Researcher: The target is a tail protein from Gallibacterium, and the binder is an antibody Fv, VH plus VL. These are the starting sequences, with residues numbered sequentially along each chain.

Target: MTKVKTDNQKTVTLTTKIKRGENTITDIVINKPNVFALKGLKLVDVLNVDVDAITKLLPRVTSPALTEMEIKSLDIVDFTELATSVITFFIKPDQLETA
Starting design: VH: QVQLQQSGPGLVKPSGTLSLTCAVSGASSFLHSYVSWVRQSPGRGLEWIGGILSGRLTFYSPSLKSRVTMSVDQPKNQFSLHLTSVTAADTAVYYCARYHSSREYWGQGTLVTVSS VL: DIQLTQSPSSLSVSVGDRVTITCRASQAIDDLLAWYQQKPGKAPKLLLYAADTLQSGVPSRFSGSGSGTDFTLTISSLQPEDFATYYCQHQYLTRFFGGGTKVEIK

In silico complex, binder last:
């Protein structure tokens, strides 16, 4: 379930927890990408949810910062939820249509 | 290889509803893809109708937004277009398309004629 | 809404000619611009994306340039199979097309 925060942050609750030693990560805060976060990435790839582009972007915009290895190991539903949550920062508010 | 196969009636009465379906083969899901409908009236250019990103986020052309609905049927690996209250101005060739990993595949096109 | 204006609307050219087509966006769109080729009775074909990146299998005589508002598609030496209509497209979440440029045999 995604907890919506407007402006600069969104929180995603993972369906499959990430383990780091004895700790687990369930909630990921996604911060609005800035120009530095997009360095070396083609914006068109990000906007089309290209797996390689998103895998490089998410470590730069997540709190706690996820590693590329953790992202590659995500359940596909969780990966998609993180990716689409990042993409909503690129949408003008009046253009978003939900099913 | 990825193939898009369009289906739907080629003749629609004025004030009726245009309904088209695009079946995707050679791809397993709508995740990480952008699927879209585009039309081209006789003697005119391409007009983007709408798109669905990752089966989750839907966008419509502002000029058609009040009359258009797109949807995804994930079990059937299909996406659909519905355009209501059609007039002769909606007569066009309709294309579906799927963009994934910097590649784009198109359906064969469907001529839809709006006529009484 | 972003509007894309293509120039010229048509060209009459000969095999071997250098062809240049322009696309101007009404607002800055970074490098979010694609170029398509369409032949009569066929679906459009993606040629370039991200303004200047050739799609796999597209001949190197095609090239793209530009960023911001002004974009160019160039065919360095036109071949017989290049007679077609060319469209630019804003590769955002809404994907508006330009009006097209028809390249015809002289």
């Amino acid at each position: 379930m995604t907890k919506v925060k407007t402006d600069n942050q969104k929180t995603v609750t993972l369906t499959t927890k990430i383990k780091r030693g004895e700790n687990t990560i369930t909630d990921i805060v996604i911060n609005k990408p800035n120009v530095f976060a997009l360095k070396g990435l083609k914006l068109v790839d990000v906007l089309n949810v290209d797996v390689d582009a998103i895998t490089k972007l998410l470590p730069r915009v997540t709190s706690p910062a996820l590693t590329e290895m953790e992202i590659k190991s995500l359940d596909i539903v969780d990966f998609t939820e993180l990716a689409t949550s990042v993409i909503t920062f690129f949408i003008k508010p009046d253009q978003l249509e939900t099913a | 290889q990825v193939q898009l196969q369009q289906s739907g009636p080629g003749l629609v009465k004025p004030s009726g509803t245009l309904s088209l379906t695009c079946a995707v083969s050679g791809a397993s899901s709508f995740l990480h893809s952008y699927v879209s409908w585009v039309r081209q009236s006789p003697g005119r250019g391409l007009e983007w109708i709408g798109g669905i990103l990752s089966g989750r986020l839907t966008f419509y052309s502002p000029s058609l937004k009040s009359r258009v609905t797109m949807s995804v049927d994930q079990p059937k690996n299909q996406f659909s277009l519905h355009l209501t209250s059609v007039t002769a101005a909606d007569t066009a060739v309709y294309y579906c398309a799927r963009y994934h990993s910097s590649r784009e595949y198109w359906g064969q096109g469907t001529l839809v004629t709006v006529s009484s | 809404d972003i509007q894309l204006t293509q120039s010229p609307s048509s060209l009459s050219v000969s095999v071997g000619d250098r062809v240049t087509i322009t696309c101007r966006a009404s607002q800055a769109i970074d490098d979010l611009l694609a170029w398509y080729q369409q032949k009569p009775g066929k679906a459009p074909k993606l040629l370039l994306y991200a303004a200047d990146t050739l799609q796999s299998g597209v001949p190197s005589r095609f090239s793209g340039s530009g960023s911001g508002t002004d974009f160019t598609l160039t065919i360095s030496s036109l071949q017989p199979e290049d007679f077609a209509t060319y469209y630019c497209q804003h590769q955002y979440l809404t994907r508006f097309f330009g009006g097209g440029t028809k390249v015809e045999i002289k």

How does the starting design sit?

Modeller: Every structure and every ranking here is computed; nothing has been measured, so treat statements about binding as predictions. In the model, both chains lie across target helices and nearby loops. VH Leu31 and His32 meet Ile76, with His32 also reaching Val49, Val51 and Phe79. VH Leu53 sits on Asn48, Val49 and Ile87, Phe59 on Ile91, and Arg56 forms a salt bridge with Glu81. From VL, Leu32 covers Leu43, Val44 and Leu47, while Leu93 rests on Ile87 and Ile91. This design is the first baseline.

Researcher: The first candidate has four substitutions: in VH, tyrosine in place of Leu57 and alanine in place of Ser102; in VL, isoleucine in place of Tyr92 and asparagine in place of Thr94. What happens?

Modeller: In the baseline, Leu57 packs against target Thr88, Ser102 hydrogen-bonds to Asp45, Tyr92 contacts Leu47 and bonds to the backbone of Phe90, and Thr94 only grazes Gln95. The candidate is predicted to bind far worse, and the baseline stands. The model finds no reliable placement for the new side chains. Losing the polar groups of Ser102 and Tyr92 may contribute, but the four changes can't be separated.

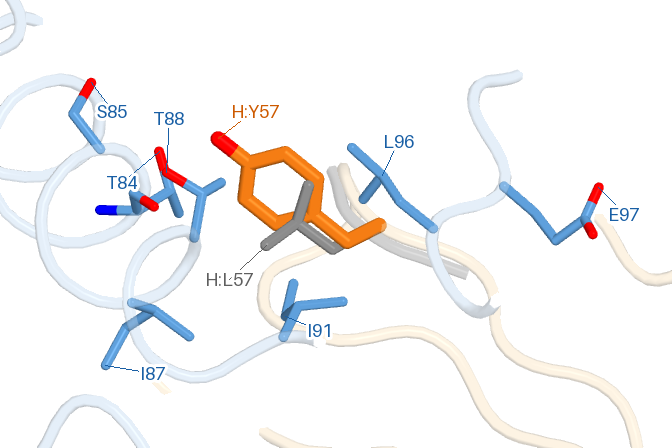
Tyrosine (orange) in place of VH Leu57 (gray), laid onto the earlier pose near target Thr84, Ile87, Thr88 and Leu96 (blue). The close-ups each come from a single predicted structure, whose polar contacts are dashed; the discussion ignores those that don't recur across predictions.

Researcher: Next, VH asparagine in place of Arg56 and valine in place of Leu57, with VL phenylalanine in place of Tyr92?

Modeller: Arg56 packs on Thr80 and Thr84 besides its salt bridge to Glu81; Leu57 and Tyr92 are as before. This combination is predicted to weaken binding, so it is not carried forward. Asn56 merely skims Thr80, Thr84 and Ala99, Val57 shifts to Thr84, and Phe92 keeps Leu47 and packs on Phe90 without the hydrogen bond. VH His32 also loses Ile76. A likely factor is that asparagine has no charge to pair with Glu81.

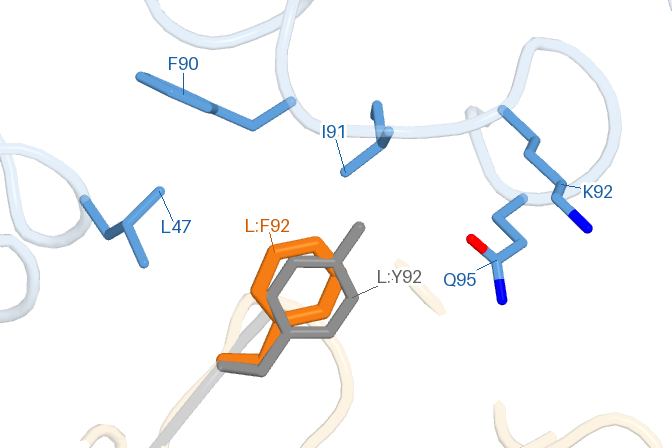
Phenylalanine in place of VL Tyr92, with target Leu47, Phe90, Ile91 and Gln95.

Researcher: And three in VH: arginine in place of Ser54, isoleucine in place of Phe59 and histidine in place of Tyr99?

Modeller: Ser54 lightly touches Val49, Thr80 and Thr84, Phe59 packs on Ile91, and Tyr99 packs on Asn48. Binding is predicted to be far worse, and the baseline is unchanged. None of the three new residues settles into a trustworthy position. Arginine is much bulkier than serine, which may be hard to fit, though the other two could matter as much.

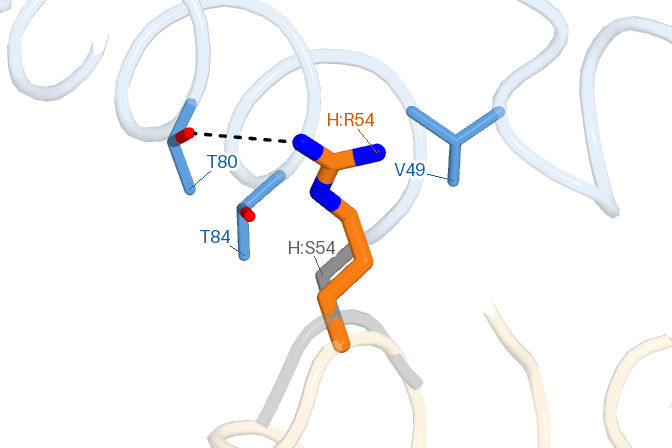
Arginine in place of VH Ser54, with target Val49, Thr80 and Thr84.

Researcher: A single VL substitution, then: glutamine in place of Thr53, which has only slight contact with Lys42?

Modeller: Predicted binding is about the same, so the baseline stays. Gln53 does pack on Lys42, probably because it is longer, but the extra contact brings no clear gain.

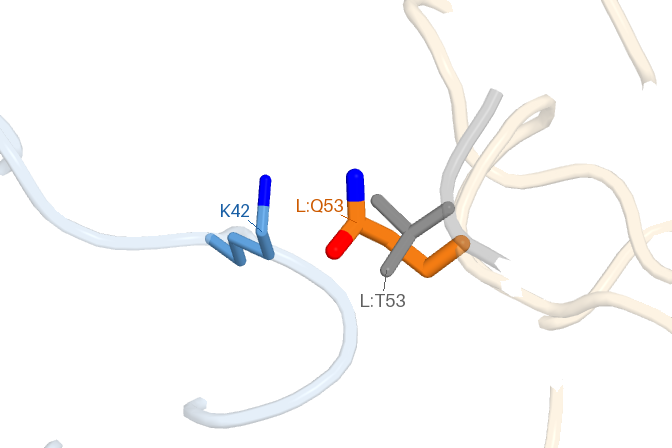
Glutamine in place of VL Thr53, with target Lys42.

Researcher: What about isoleucine in place of VL Thr94, which just brushes Gln95?

Modeller: This one is predicted to bind better, and it becomes the baseline. Ile94 packs firmly on Gln95, plausibly because its side chain is larger and greasier. Elsewhere, VH Leu57 gains Ile87 while His32 gives up Val49. As the only change, Ile94 can take the credit.

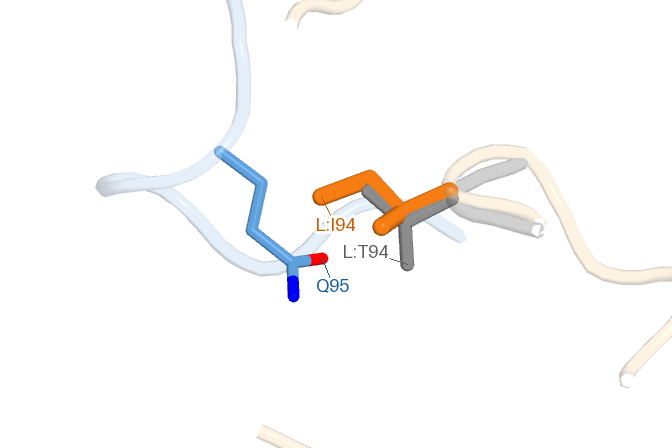
Isoleucine in place of VL Thr94, with target Gln95.

Researcher: With Ile94 in place, try aspartate for VH Ser33, which lies lightly against Asn48.

Modeller: No real change is predicted, and the baseline holds. Asp33 has no lasting contact with the target, and neighboring Leu31 loses Thr80. The site seems indifferent to this added charge.

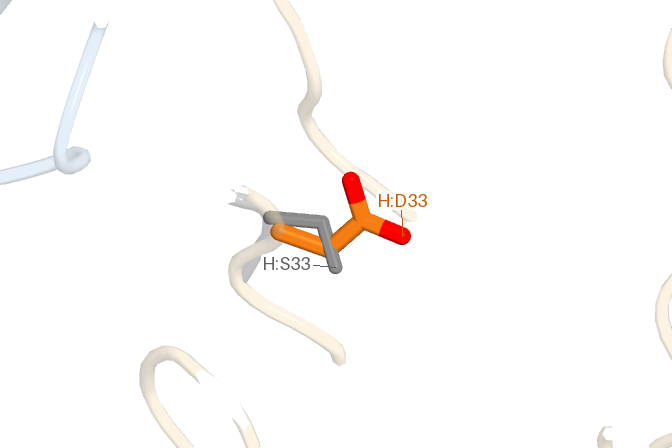
Aspartate in place of VH Ser33, with no target residue close enough to be drawn.

Researcher: Now four together: VH arginine in place of Ser102, and in VL methionine in place of Leu32, threonine in place of Tyr92 and threonine back in place of Ile94?

Modeller: In this baseline Ser102 scarcely meets Asp45, Leu32 covers Leu43, Val44 and Leu47, Tyr92 bonds to the Phe90 backbone and to Gln95, and Ile94 packs on Gln95. The candidate is predicted to bind about as well as the baseline, which is retained. Arg102 forms a salt bridge with Asp45, as opposite charges allow. Against that, Met32 loses Leu47 and Thr92 keeps only a faint touch there; Thr94 still packs on Gln95. Gains and losses may offset each other, but the mixture hides each one's share.

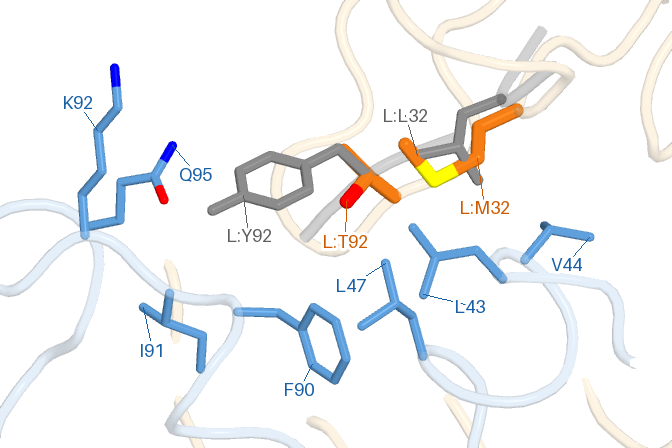
Methionine in place of VL Leu32 and threonine in place of VL Tyr92, with target Leu43, Val44, Leu47, Phe90 and Gln95.

Researcher: Does methionine work in place of VH Tyr99, which packs on Asn48?

Modeller: It is predicted to bind worse, so Tyr99 remains. Met99 hardly reaches Asn48. VH His32 picks up Val49 and a hydrogen bond to Thr80, yet these don't compensate. The loss of an aromatic ring is the likely reason.

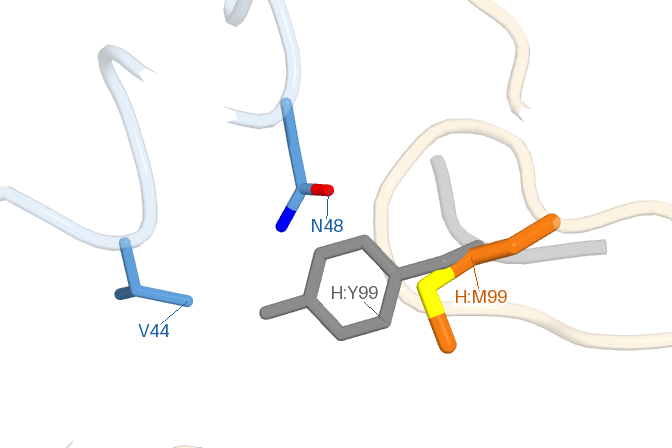
Methionine in place of VH Tyr99, with target Val44 and Asn48.

Researcher: And phenylalanine alone in place of VL Leu32, over Leu43, Val44 and Leu47?

Modeller: That single substitution is predicted to weaken binding greatly, and the baseline stays put. The model no longer gives a dependable pose. Phenylalanine is also hydrophobic, so its larger, rigid ring is the likelier problem.

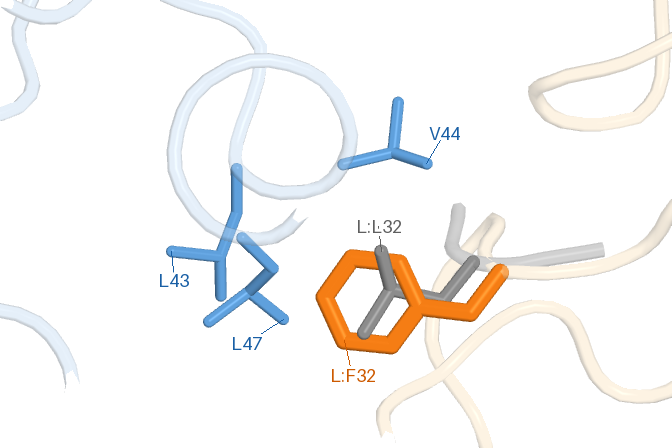
Phenylalanine in place of VL Leu32, with target Leu43, Val44 and Leu47.

Researcher: Consider phenylalanine in place of VH Leu53, plus threonine in place of Tyr92 and methionine in place of Leu93 in VL.

Modeller: Leu53 packs on Asn48, Val49 and Ile87; Leu93 on Ile87 and Ile91; Tyr92 bonds to Gln95 and the Phe90 backbone. Together the changes are predicted to bind far worse, and they are dropped. No new contact can be read with confidence. Altered size at the two leucines may be to blame, but nothing here isolates it.

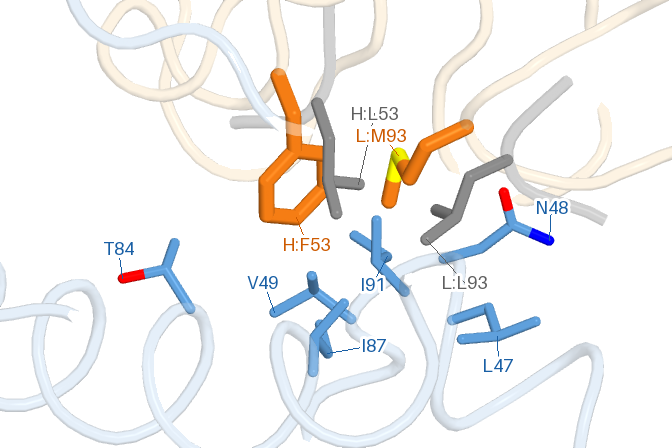
Phenylalanine in place of VH Leu53 and methionine in place of VL Leu93, with target Leu47, Asn48, Val49, Ile87 and Ile91.

Researcher: Three VH substitutions: leucine in place of His32, glutamate in place of Gly55 and tryptophan in place of Tyr99?

Modeller: His32 packs on Val51, Ile76 and Phe79, Tyr99 on Asn48, and Gly55 has no steady contact. The candidate is predicted to strengthen binding, and all three changes enter the baseline. Leu32 and Trp99 keep the same partners, while Glu55 still touches nothing steadily. Leucine may suit the greasy patch better than histidine, but the credit belongs to the set.

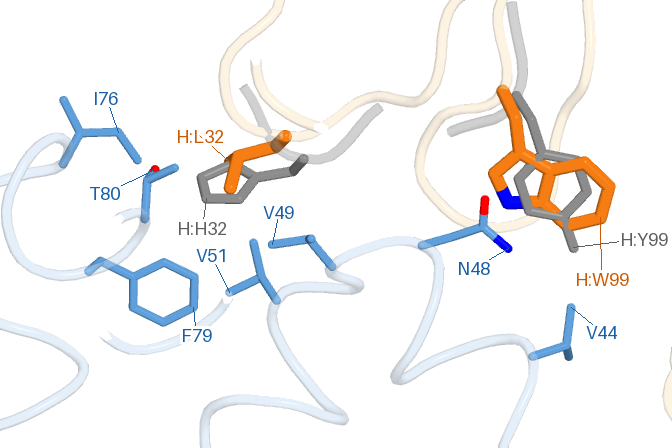
Leucine in place of VH His32 and tryptophan in place of VH Tyr99, with target Asn48, Val51, Ile76 and Phe79.

Researcher: From there, VH methionine in place of Leu32, tyrosine in place of Arg56 and lysine in place of Tyr60?

Modeller: Leu32 and Arg56 hold the contacts already described, and Tyr60 packs on Glu97. Binding is predicted to be worse; the baseline doesn't move. Met32 adds Val49, and Lys60 gains a salt bridge with Glu97. Tyr56 keeps Thr80 and Thr84 and adds a backbone bond to Ala99, but being uncharged it loses the Glu81 salt bridge, which may outweigh the gains.

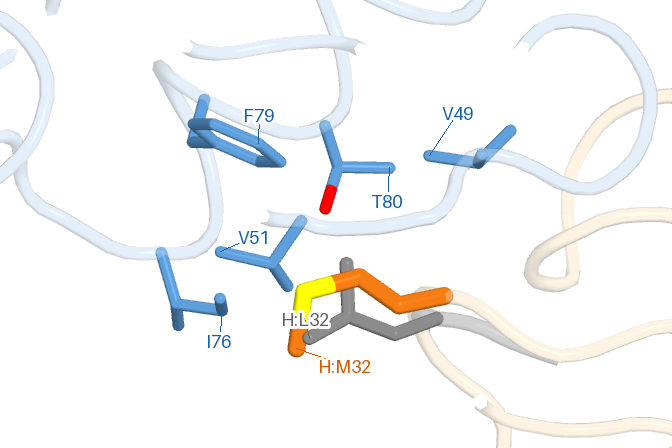
Methionine in place of VH Leu32, with target Val49, Val51, Ile76, Phe79 and Thr80.

Researcher: How about methionine in place of Leu31 and glutamate in place of Ser54 in VH, with tryptophan in place of VL Tyr92?

Modeller: Leu31 packs on Ile76, Ser54 makes only light contact, and Tyr92 has its two hydrogen bonds. The result is predicted to be far worse, leaving the baseline in place. Oddly, Met31 adds Thr80, Glu54 packs on Val49 and Thr84, and Trp92 packs on Leu47 and Phe90. The contacts don't explain so large a drop.

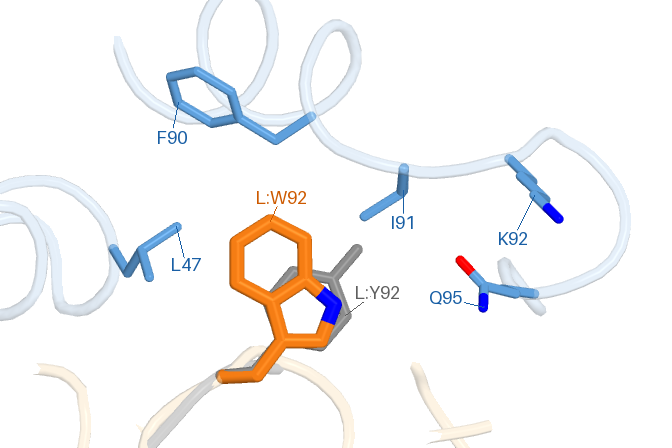
Tryptophan in place of VL Tyr92, with target Leu47, Phe90, Ile91 and Gln95.

Researcher: Then VH aspartate in place of Leu31, isoleucine in place of Thr58 and tyrosine back in place of Trp99, plus VL lysine in place of Arg95?

Modeller: Thr58 packs on Glu97 and forms a backbone-to-backbone bond with it, Trp99 packs on Asn48, and Arg95 hydrogen-bonds to Asn48. This candidate is predicted to bind worse and is set aside. Asp31 has no steady partner, Ile58 and Tyr99 keep theirs, and Lys95 barely meets Asn48. That weakened polar contact may count, but it is one change among four.

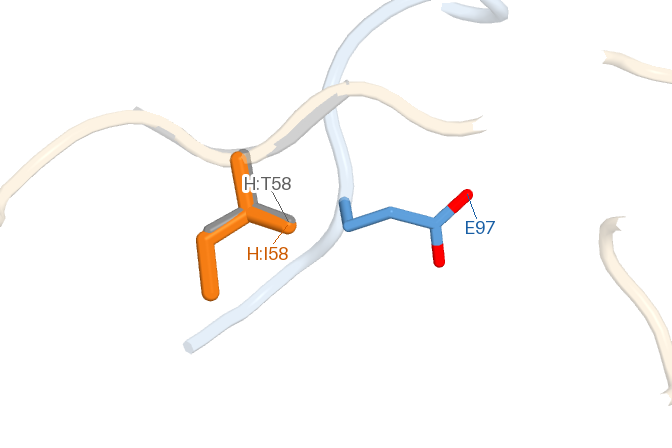
Isoleucine in place of VH Thr58, with target Glu97.

Researcher: Next, tyrosine in place of VH Phe59, with valine in place of Leu32 and histidine in place of Tyr49 in VL?

Modeller: Phe59 packs on Ile91, Gln95 and Leu96, VL Leu32 on its usual trio, and Tyr49 on Val44. The trio of substitutions is predicted to weaken binding, so the baseline survives. Tyr59 loses Gln95, Val32 loses Leu47 and His49 has no steady contact. Valine's shorter side chain probably explains the lost Leu47 contact, though not necessarily the whole result.

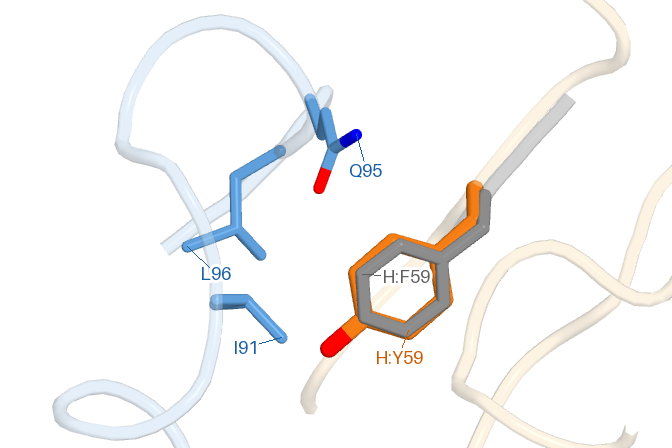
Tyrosine in place of VH Phe59, with target Ile91, Gln95 and Leu96.

Researcher: Aspartate for Leu31 and isoleucine for Thr58 return in VH, now with alanine in place of Ser54 and, in VL, glycine in place of Asp30, which grazes Leu43?

Modeller: Here the candidate is predicted to bind better, and all four become part of the baseline. Ile58 keeps its bonds to Glu97 and also packs on Ala99, perhaps through its greater hydrophobic bulk. Arg56 gains a backbone bond to Ala99. Asp31 and Gly30 touch nothing steadily, and Ala54 remains a light contact. Which of the four matters is unresolved.

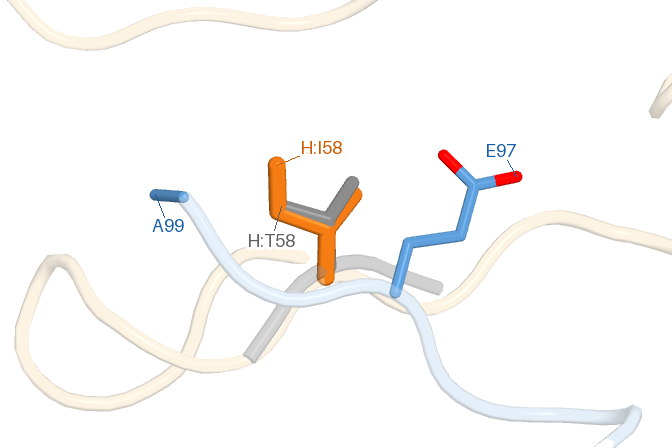
Isoleucine in place of VH Thr58, with target Glu97 and Ala99.

Researcher: On that background, tyrosine alone in place of VH Arg56, which packs on Thr80 and Thr84, pairs with Glu81 and has the backbone bond to Ala99?

Modeller: Binding is predicted to be worse, and Arg56 stays. Tyr56 keeps the backbone bond but packs on Thr98 instead, with no salt bridge. Since nothing else changes, the loss traces to this position, most likely to the missing positive charge.

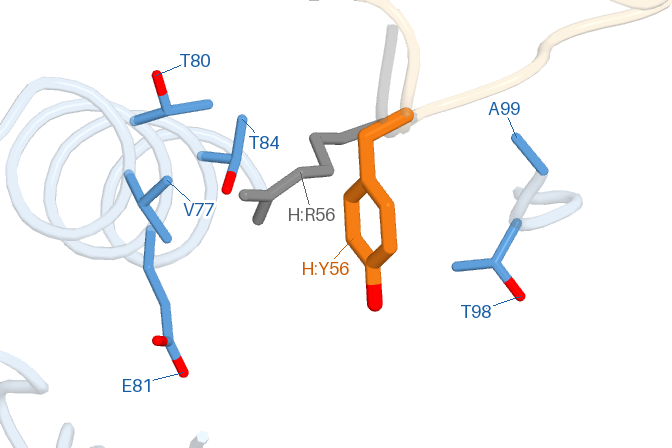
Tyrosine in place of VH Arg56, with target Thr80, Glu81, Thr84, Thr98 and Ala99.

Researcher: Which design is best overall?

Modeller: The baseline carrying Asp31, Leu32, Ala54, Glu55, Ile58 and Trp99 in VH, and Gly30 and Ile94 in VL. It is predicted to bind far better than the starting design.

Final design: VH: QVQLQQSGPGLVKPSGTLSLTCAVSGASSFDLSYVSWVRQSPGRGLEWIGGILAERLIFYSPSLKSRVTMSVDQPKNQFSLHLTSVTAADTAVYYCARWHSSREYWGQGTLVTVSS VL: DIQLTQSPSSLSVSVGDRVTITCRASQAIGDLLAWYQQKPGKAPKLLLYAADTLQSGVPSRFSGSGSGTDFTLTISSLQPEDFATYYCQHQYLIRFFGGGTKVEIK

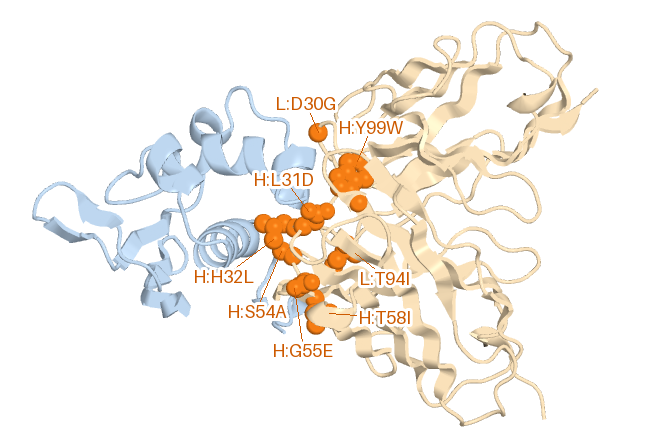
The whole final complex, target pale blue and binder pale orange, with side chains that differ from the start as orange spheres.

Researcher: So what does this target want from a binder?

Modeller: The predictions favor a greasy surface with a few well-placed polar contacts. In VH, Leu32, Leu53, Leu57 and Phe59 cover the hydrophobic patch running from Val49 and Ile76 to Ile91 and Leu96. In VL, Leu32 and Leu93 do similar work around Leu43, Val44, Leu47 and Ile87. Phenylalanine at VL 32 is clearly disfavored; replacements at the other positions fare no better, but always in company.

VH 56 wants arginine facing Glu81, since tyrosine alone loses ground. VH 99 wants a large aromatic against Asn48: methionine alone is worse, and tryptophan sits in the best design, though its own benefit is untested. VL 94 favors isoleucine beside Gln95, although a mixed candidate restoring threonine comes out level.

Some advice is more tentative. Keep VH 54 small, as both arginine and glutamate appear in much weaker combinations. Keep VL Tyr92 and Arg95 for their polar contacts; no replacement improves on them, but none is tested alone. VH 31 and 58 remain open, because aspartate and isoleucine there appear in both a weaker and a stronger candidate. And avoid judging by added contacts alone: several candidates gain them without any predicted improvement.